Mutating a Minibinder Against a Corynebacterium Acyl-CoA Thioesterase

A phenylalanine, the only aromatic residue in the binding site, lies at the end of an accessible β-strand in the target, an acyl-CoA thioesterase from Corynebacterium. Mutations were tried in a 69-residue minibinder directed at this strand, and each design was compared with the best so far, called the parent sequence. Nothing was assayed: all structures and effects on binding were predicted by a model.

Target: MSVENDTRPYSVTMPTRWSDFDQYGHVNNTKYLDYAQDARFRWGLEELGGQQFPMSVVRTMSVDFLRPLRPDTTHVIVDTEIIRLGRTSYTLNQTIRDQRGDIAAEVKTVMVVVDSATQRPSELTAANRKMLAPYVIDELIEVAEGDDNTGENGSTGGSD

Starting binder: MTVDIELSPDDLNEEVVREFEDGTKAVYSVEEDDDGFYLFRLAVEDADGREYELGEFVALEDVTVRVRI

Modelled complex:
């Protein structure tokens, strides 16, 4: 989407469902990961061109359940961003917030890019990295090995 | 509470239950798709009996999942 040096999380807002909470207001912790997985799936389809980005599989997952979603939660906001780019892998960080912006859970997932024909890890090409770049947090932009085509100032004025 | 759960394709077509020292339980299953990728489904039950479904995800080999509650 943006050319380069712009960073923003991919954000999805999802209404809560009856099955997410019991009718007496007790917080049901069993649904947080459904929200994160729906957001990750949508992110891949909408922003990575579906089949234009190579298949990725999970290597590790880390889930922090930080606080319960309160009974008055009407929707959640799931942000997805990239916190690490490796040679064959990238790490997603997803935060799940209530409608007030308070974080309920964080999910970190290490994805490995695979060549579908050989089913072995394959390197992120320059084209792959370009597709991921809009979602990489600003703290990681220096990982570009100090070479290429960066220098745009996407971080300056945006609250986005 | 933090538990590290290792998921293995060696458990193909089985339901595995792991119980941890603190009373946490992890339950997972593994299926193989036509292309040779593994589909893991994982849930964790904490010591108080609360269940956390971690969903279904695709892997080529062992996966490590860390859960902190």
């Amino acid at each position: 989407m943006s050319v380069e040096n712009d960073t923003r999380p991919y954000s999805v807002t999802m209404p809560t469902r009856w099955s997410d909470f019991d009718q007496y207001g007790h917080v049901n912790n069993t649904k947080y990961l459904d929200y994160a997985q729906d957001a990750r799936f949508r992110w891949g389809l909408e922003e990575l061109g579906g089949q234009q980005f190579p298949m990725s599989v999970v290597r590790t997952m880390s889930v922090d359940f930080l606080r319960p979603l309160r009974p008055d939660t009407t929707h959640v906001i799931v942000d997805t961003e990239i916190i690490r780019l490796g040679r064959t892998s990238y790490t997603l960080n997803q935060t799940i917030r209530d409608q007030r912006g308070d974080i309920a859970a964080e999910v970190k997932t290490v994805m490995v890019v695979v060549d579908s024909a050989t089913q072995r890890p394959s390197e992120l090409t320059a084209a792959n990295r370009k597709m991921l770049a809009p979602y990489v947090i600003d703290e990681l932009i220096e990982v570009a090995e100090g070479d290429d085509n960066t220098g745009e100032n996407g971080s300056t004025g945006g609250s986005d | 509470m933090t538990v590290d759960i290792e998921l293995s394709p060696d458990d193909l077509n089985e339901e595995v239950v792991r119980e941890f020292e603190d009373g946490t339980k992890a339950v997972y299953s593994v299926e193989e798709d036509d292309d040779g990728f593994y589909l893991f489904r994982l849930a964790v039950e904490d010591a108080d009996g609360r269940e956390y479904e971690l969903g279904e995800f695709v892997a080529l080999e062992d996966v490590t999942v860390r859960v902190r509650i």

At the start, the binder's sixth strand paired with the target's backbone between Arg59 and Phe65. Its fifth strand lay across neighbouring strand and helix residues, while its fourth strand and two loops reached the patch around target Val57, Val114 and Gln119. All mutations below were in the binder.

Design 1. Asparagine was put in place of Tyr52, which lay against target Asn29 and Phe65, and threonine in place of Glu56, which grazed target Gln37. With these mutations, predicted binding went down sharply. No reliable complex emerged. A small amide cannot cover a phenyl ring as tyrosine can, a plausible cause, though Thr56 may have contributed.

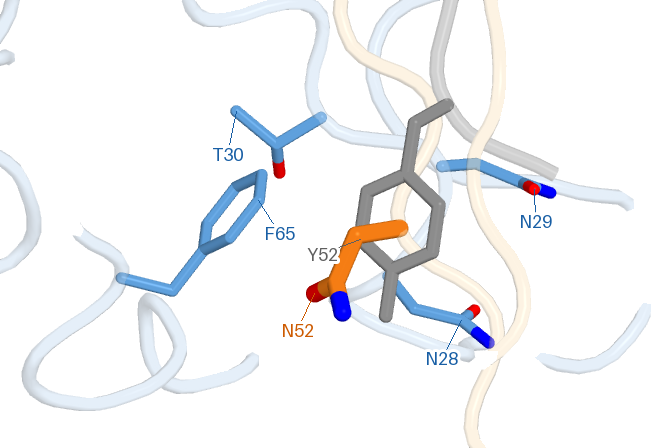
Asparagine in place of Tyr52 near target Asn29, Thr30 and Phe65, with the old side chain gray, the new one orange and target residues blue. These views use one predicted model apiece and draw its polar contacts as dashes; only those that persist from model to model count as bonds in the text.

Design 2. Tryptophan replaced Phe37, which nestled among target Met55, Val57, Val114 and Gln119. Alanine replaced Arg68, which touched target Asp64 and made backbone hydrogen bonds with Val63 and Phe65. The design was predicted to come out far behind the parent sequence. Its placement was uncertain. The indole may have crowded the patch, or the strand may have missed its long, positive side chain.

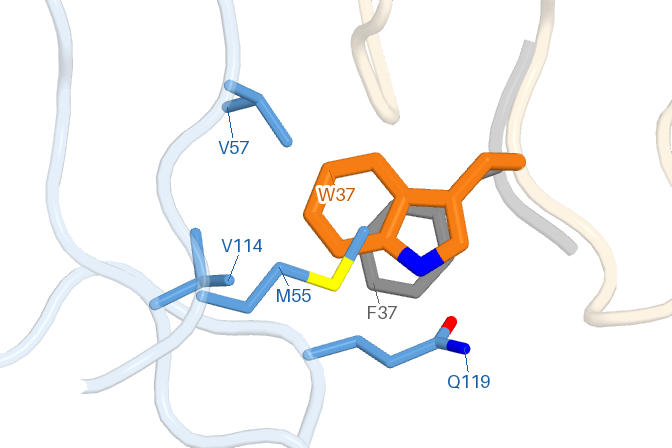
Tryptophan in place of Phe37, overlaid on the parent pose, with target Met55, Val57, Val114 and Gln119.

Design 3. Lysine went in place of Glu51, and valine in place of both Phe57 and Ala59. Phe57 had rested on target Val58 and Met61, while the other two only brushed the target. As a result, much predicted affinity was lost. The model found no convincing arrangement, perhaps because valine was too short to span the surface that Phe57 had covered.

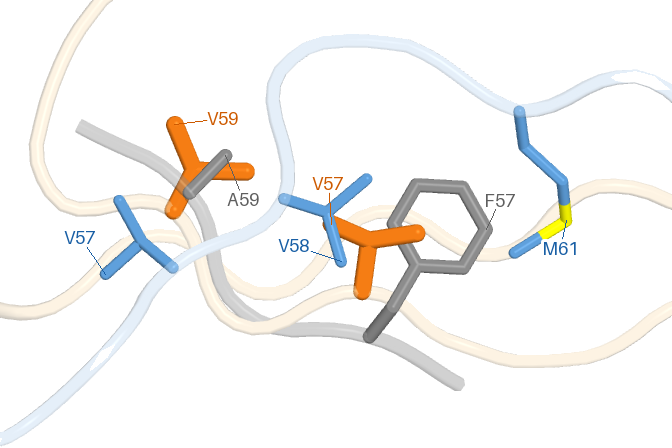
Valines in place of Phe57 and Ala59, overlaid on the parent pose, with target Val57, Val58 and Met61.

Design 4. Alanine replaced Gly55, which had no stable contact; leucine replaced Val58, whose backbone bonded to the target's own Val58; and methionine replaced Arg68, beside target Asp64. Modelled binding dropped steeply, and no dependable complex remained. Methionine kept much of arginine's length but lacked its charge, though either fifth-strand mutation could also have been responsible.

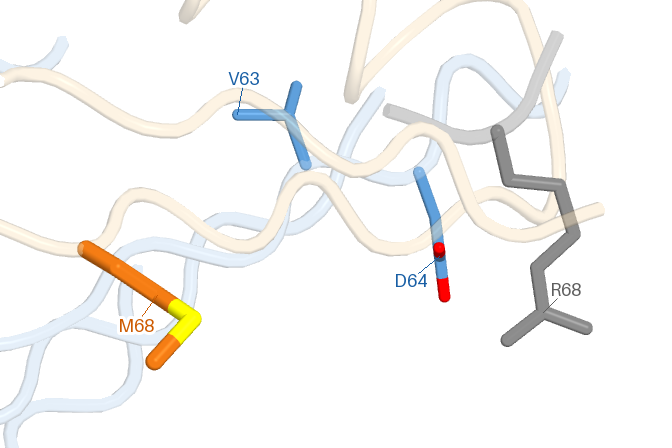
Methionine in place of Arg68, overlaid on the parent pose, with target Val63 and Asp64.

Design 5. Aspartate was put in place of Glu51, at the fringe of target Asn29 and Thr30, and glycine in place of Ala59, which skimmed target Val57 and Val58. The pair was expected to fall well behind the parent sequence. The binder could not be placed reliably. Such light contacts did not explain the loss, although glycine may have loosened the strand.

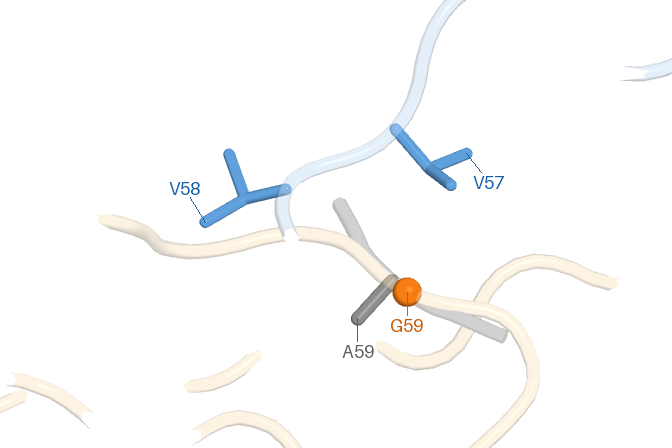
Glycine in place of Ala59, overlaid on the parent pose, with target Val57 and Val58.

Design 6. Glutamine replaced Asp35, a loop residue with a backbone hydrogen bond to target Gln119. Aspartate replaced Glu53, which grazed target Thr30 and Leu33, and leucine replaced Thr64, backbone-paired with target Arg59 and Met61. Predicted affinity was gained, and this became the parent sequence. The hydrogen bonds persisted, Asp53 settled against target Thr30, and Leu64 added packing on target Thr60. Closer contact with the two threonines probably helped, but no mutation was tested alone.

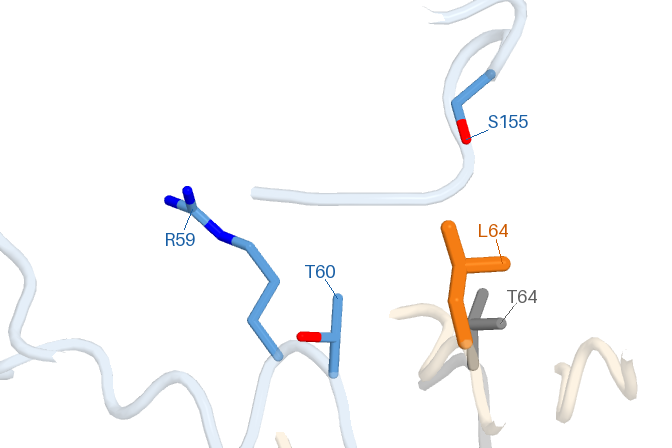
Leucine in place of Thr64, with target Arg59 and Thr60.

Design 7. Histidine went in place of Tyr52, the partner of target Asn29 and Phe65, and isoleucine in place of Ala59, near target Val57 and Val58. With both made, computed binding went down heavily. No trustworthy complex resulted. The smaller, more polar ring may have suited target Phe65 poorly, or isoleucine may have lacked room.

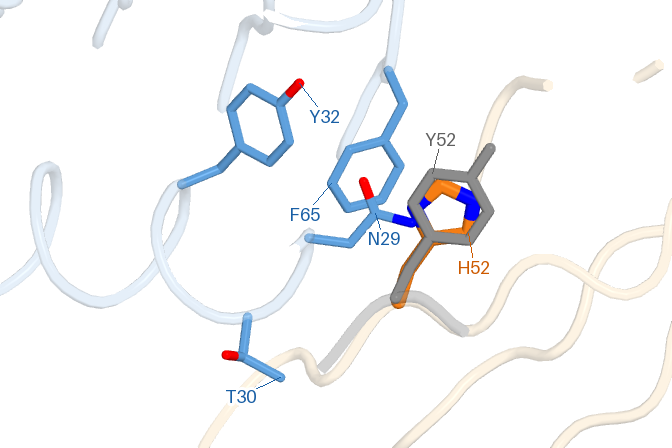
Histidine in place of Tyr52, with target Asn29, Thr30, Tyr32 and Phe65.

Design 8. Histidine replaced both Asp53, on target Thr30, and Leu60, a loop residue against target Val57, Val114 and Gln119. The prediction put this design far behind the parent sequence. His53 still touched target Thr30, but His60 retained only Val57. A flat, polar ring probably filled this largely hydrophobic patch less well than leucine.

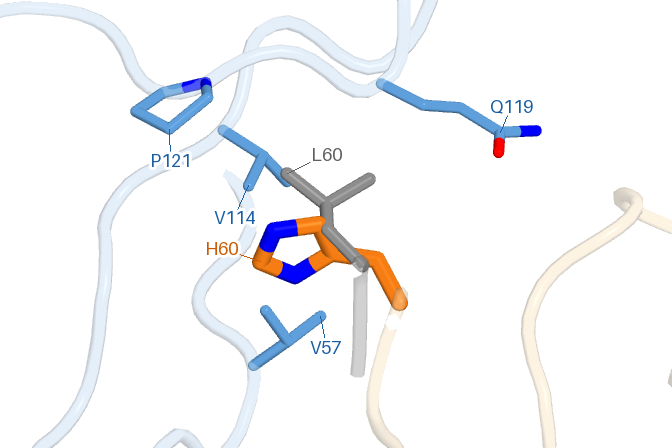
Histidine in place of Leu60, with target Val57, Val114, Gln119 and Pro121.

Design 9. Isoleucine replaced Gly55, now just within reach of target Gln37. Aspartate replaced Arg66 and histidine replaced Arg68, paired-strand residues lying on target Ser62 and Asp64, respectively. A great deal of modelled affinity was lost, and the binding geometry became uncertain. Trading two positive charges for a negative one near target Asp64 was plausibly unfavorable, as was adding bulk at a glycine.

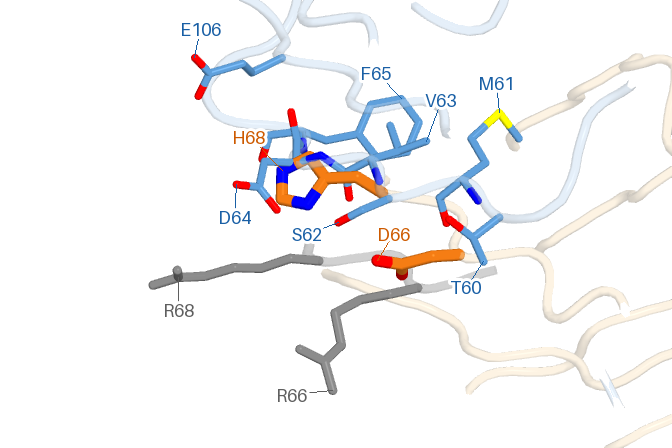
Histidine in place of Arg68 and aspartate in place of Arg66, overlaid on the parent pose, with target Ser62, Val63, Asp64 and Phe65.

Design 10. Tyrosine was put in place of Glu61, a loop residue without a lasting contact, and leucine in place of Val67, which touched target Phe65. Predicted binding went down. Tyr61 reached target Arg59 and Pro121, and binder Asp62 gained a backbone hydrogen bond to that arginine. However, Leu67 lay on target Val63 instead of Phe65, and binder Val65 left target Met61. The new loop contacts apparently did not repay the disturbed strand packing.

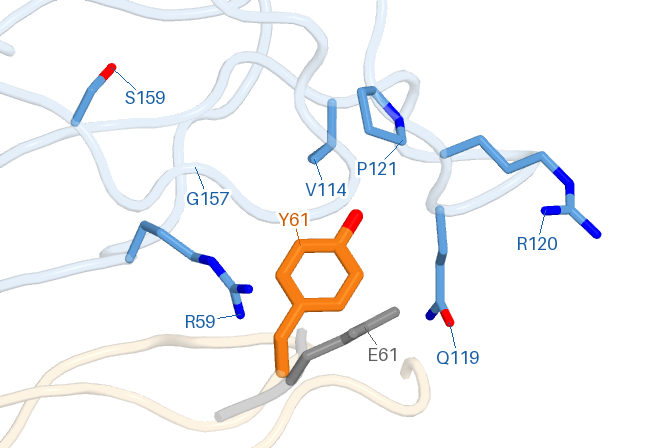
Tyrosine in place of Glu61, with target Arg59, Gln119 and Pro121.

Design 11. Proline replaced Asp53, on target Thr30, and asparagine replaced Leu64, on target Thr60. The design was computed to come out behind the parent sequence. Pro53 kept its contact, while Asn64 held the backbone bonds but no longer packed on target Thr60. This suggested some value in leucine's nonpolar surface, although proline may also have strained the fifth strand.

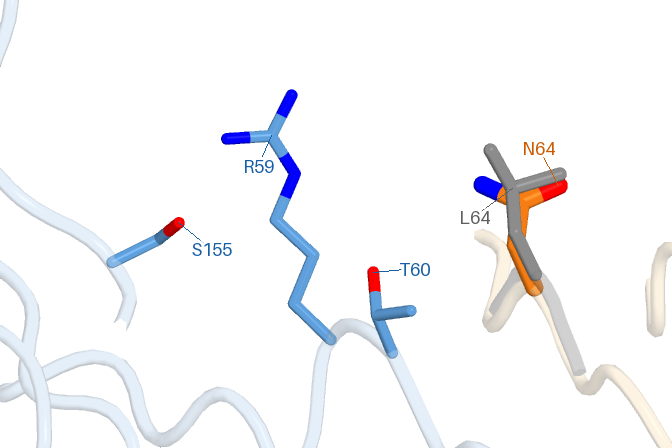
Asparagine in place of Leu64, with target Arg59 and Thr60.

Design 12. Threonine went in place of Leu60, on target Val57, Val114 and Gln119, and glycine in place of Val67, on target Phe65. As a result, predicted affinity fell greatly. The new threonine missed target Val114, Gly67 merely brushed target Val63, and binder Val65 again left target Met61. Shortening both side chains probably removed hydrophobic packing at opposite ends of the interface.

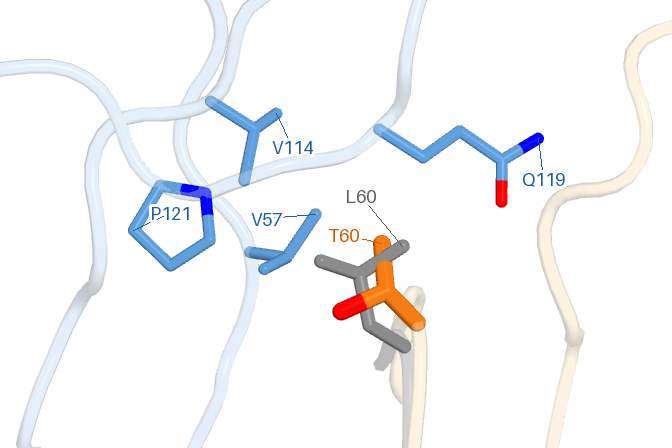
Threonine in place of Leu60, with target Val57, Val114, Gln119 and Pro121.

Design 13. Proline replaced Arg50, in light contact with target Val27, Asn29 and Pro68, and tryptophan replaced Phe57, on target Val58 and Met61. With these changes, expected binding went down drastically. The model settled on no credible complex. Tryptophan may have been too bulky, or proline may have disrupted the strand's hydrogen bonding.

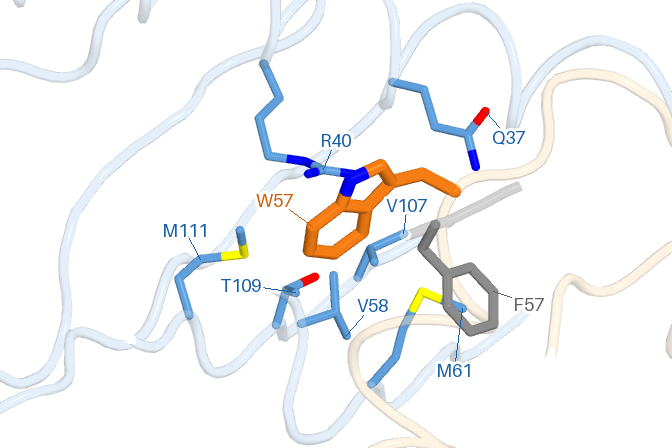
Tryptophan in place of Phe57, overlaid on the parent pose, with target Gln37, Arg40, Val58 and Met61.

Design 14. Arginine was put in place of Glu32, a third-strand residue with no regular target contact, and proline in place of Val58, backbone-bonded to target Val58. The design was predicted to come out ahead, and it became the parent sequence. Pro58 kept the bond, necessarily through its carbonyl since proline has no amide hydrogen, and added packing on target Met55 and Val57. Binder Leu54 gave up a contact with target Phe65. Arg32 remained clear of the target, so proline was the likelier contributor, though it was not isolated.

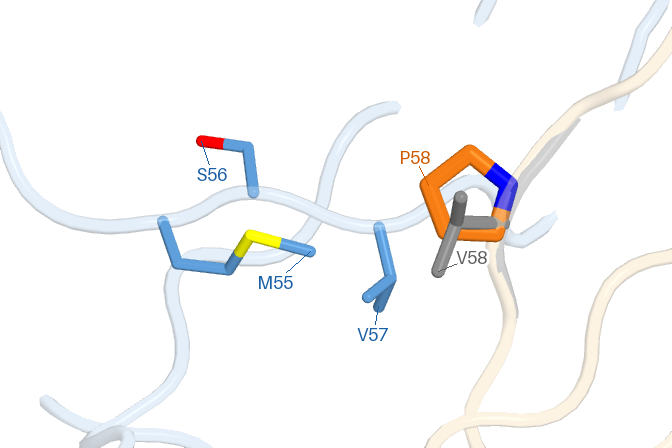
Proline in place of Val58, with target Met55, Ser56 and Val57.

Design 15. Asparagine replaced Gln35, hydrogen-bonded to target Gln119, and alanine replaced Val65, which rested on target Met61. Much computed affinity was lost, leaving no well-defined complex. Since the similarly short aspartate had supported the bond at position 35, suspicion fell on alanine, which offers less hydrophobic surface than valine and favors strands less.

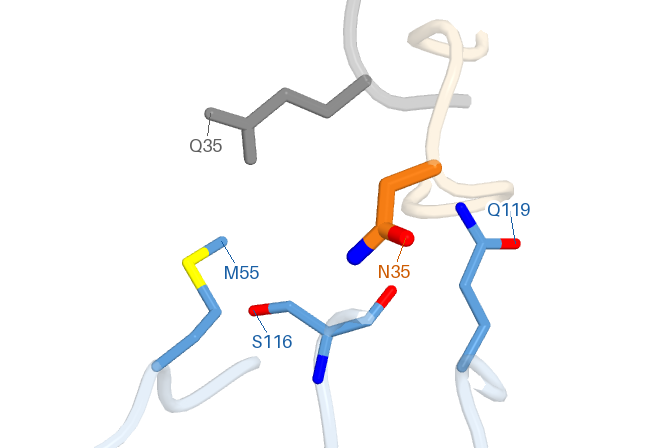
Asparagine in place of Gln35, overlaid on the parent pose, with target Met55, Ser116 and Gln119.

Design 16. Leucine went in place of Tyr52, against target Asn29 and Phe65, and valine in place of Arg68, against target Asp64. Modelled binding went down sharply, with no secure placement of the binder. Hydrophobicity alone may not have substituted for tyrosine's ring, and valine offered nothing to an acidic neighbour; the two effects could not be separated.

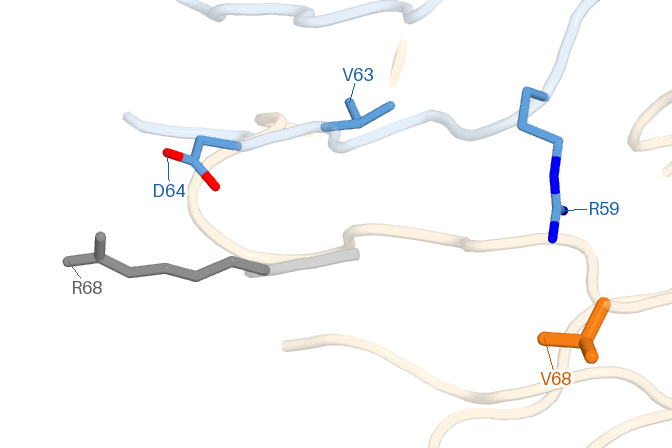
Valine in place of Arg68, overlaid on the parent pose, with target Val63 and Asp64.

Design 17. Methionine replaced Phe57, on target Val58 and Met61, and isoleucine replaced Leu60, which by now touched target Val57, Val114, Gln119 and Pro121. The design was predicted to come out about level with the parent sequence, which was retained. Met57 preserved both contacts, while Ile60 kept only target Val57 and Pro121. Binder Leu54 regained target Phe65, and binder Arg68 formed a salt bridge with target Asp64, but binder Tyr52 and Pro58 lost target Asn29 and Met55, respectively. Gains and losses apparently balanced.

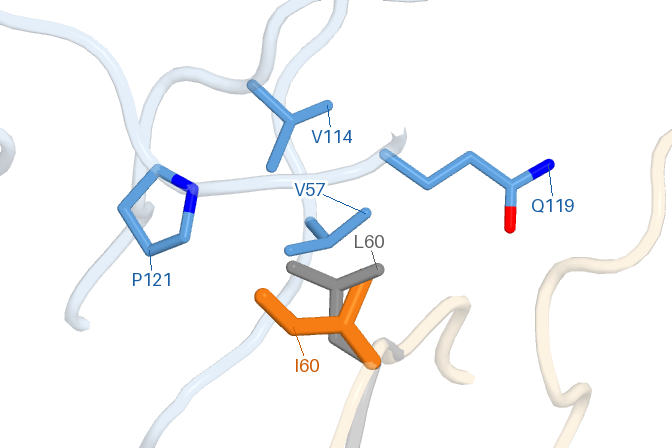
Isoleucine in place of Leu60, with target Val57, Val114, Gln119 and Pro121.

The best overall was design 14, which carried Arg32, Gln35, Asp53, Pro58 and Leu64. It was predicted to bind far better than the starting binder, through a confidently modelled interface.

Final binder: MTVDIELSPDDLNEEVVREFEDGTKAVYSVERDDQGFYLFRLAVEDADGREYDLGEFPALEDVLVRVRI

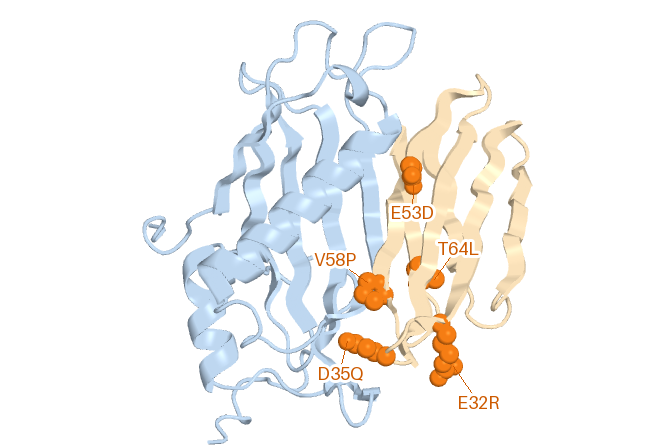
The final complex, with the target pale blue, the binder pale orange and side chains that differ from the start as orange spheres.

The predictions favored a binder that paired its backbone, through positions 64, 66 and 68, with target Arg59, Met61, Val63 and Phe65. Along that strand they favored Leu64 on target Thr60, valines at 65 and 67 on target Met61 and Phe65, and arginines at 66 and 68 near target Ser62 and Asp64. In the preceding loop, binder Glu61 formed a salt bridge with target Arg59.

Beside the strand, they favored hydrophobic side chains of fitting size: Phe37, Pro58 and Leu60 on the patch around target Val57, phenylalanine or possibly methionine at 57 over target Val58 and Met61, and Tyr52 against target Phe65. Binder Asp53 and Leu54 covered the helix at target Thr30 and Leu33.

The changes to avoid, by prediction, were polar residues at 60, tryptophan at 37 or 57, smaller side chains at 57, 64, 65 or 67, and the tested replacements of Tyr52, Gly55, Ala59 and Arg68. Because every mutation came with at least one other, these preferences remained inferences from combinations.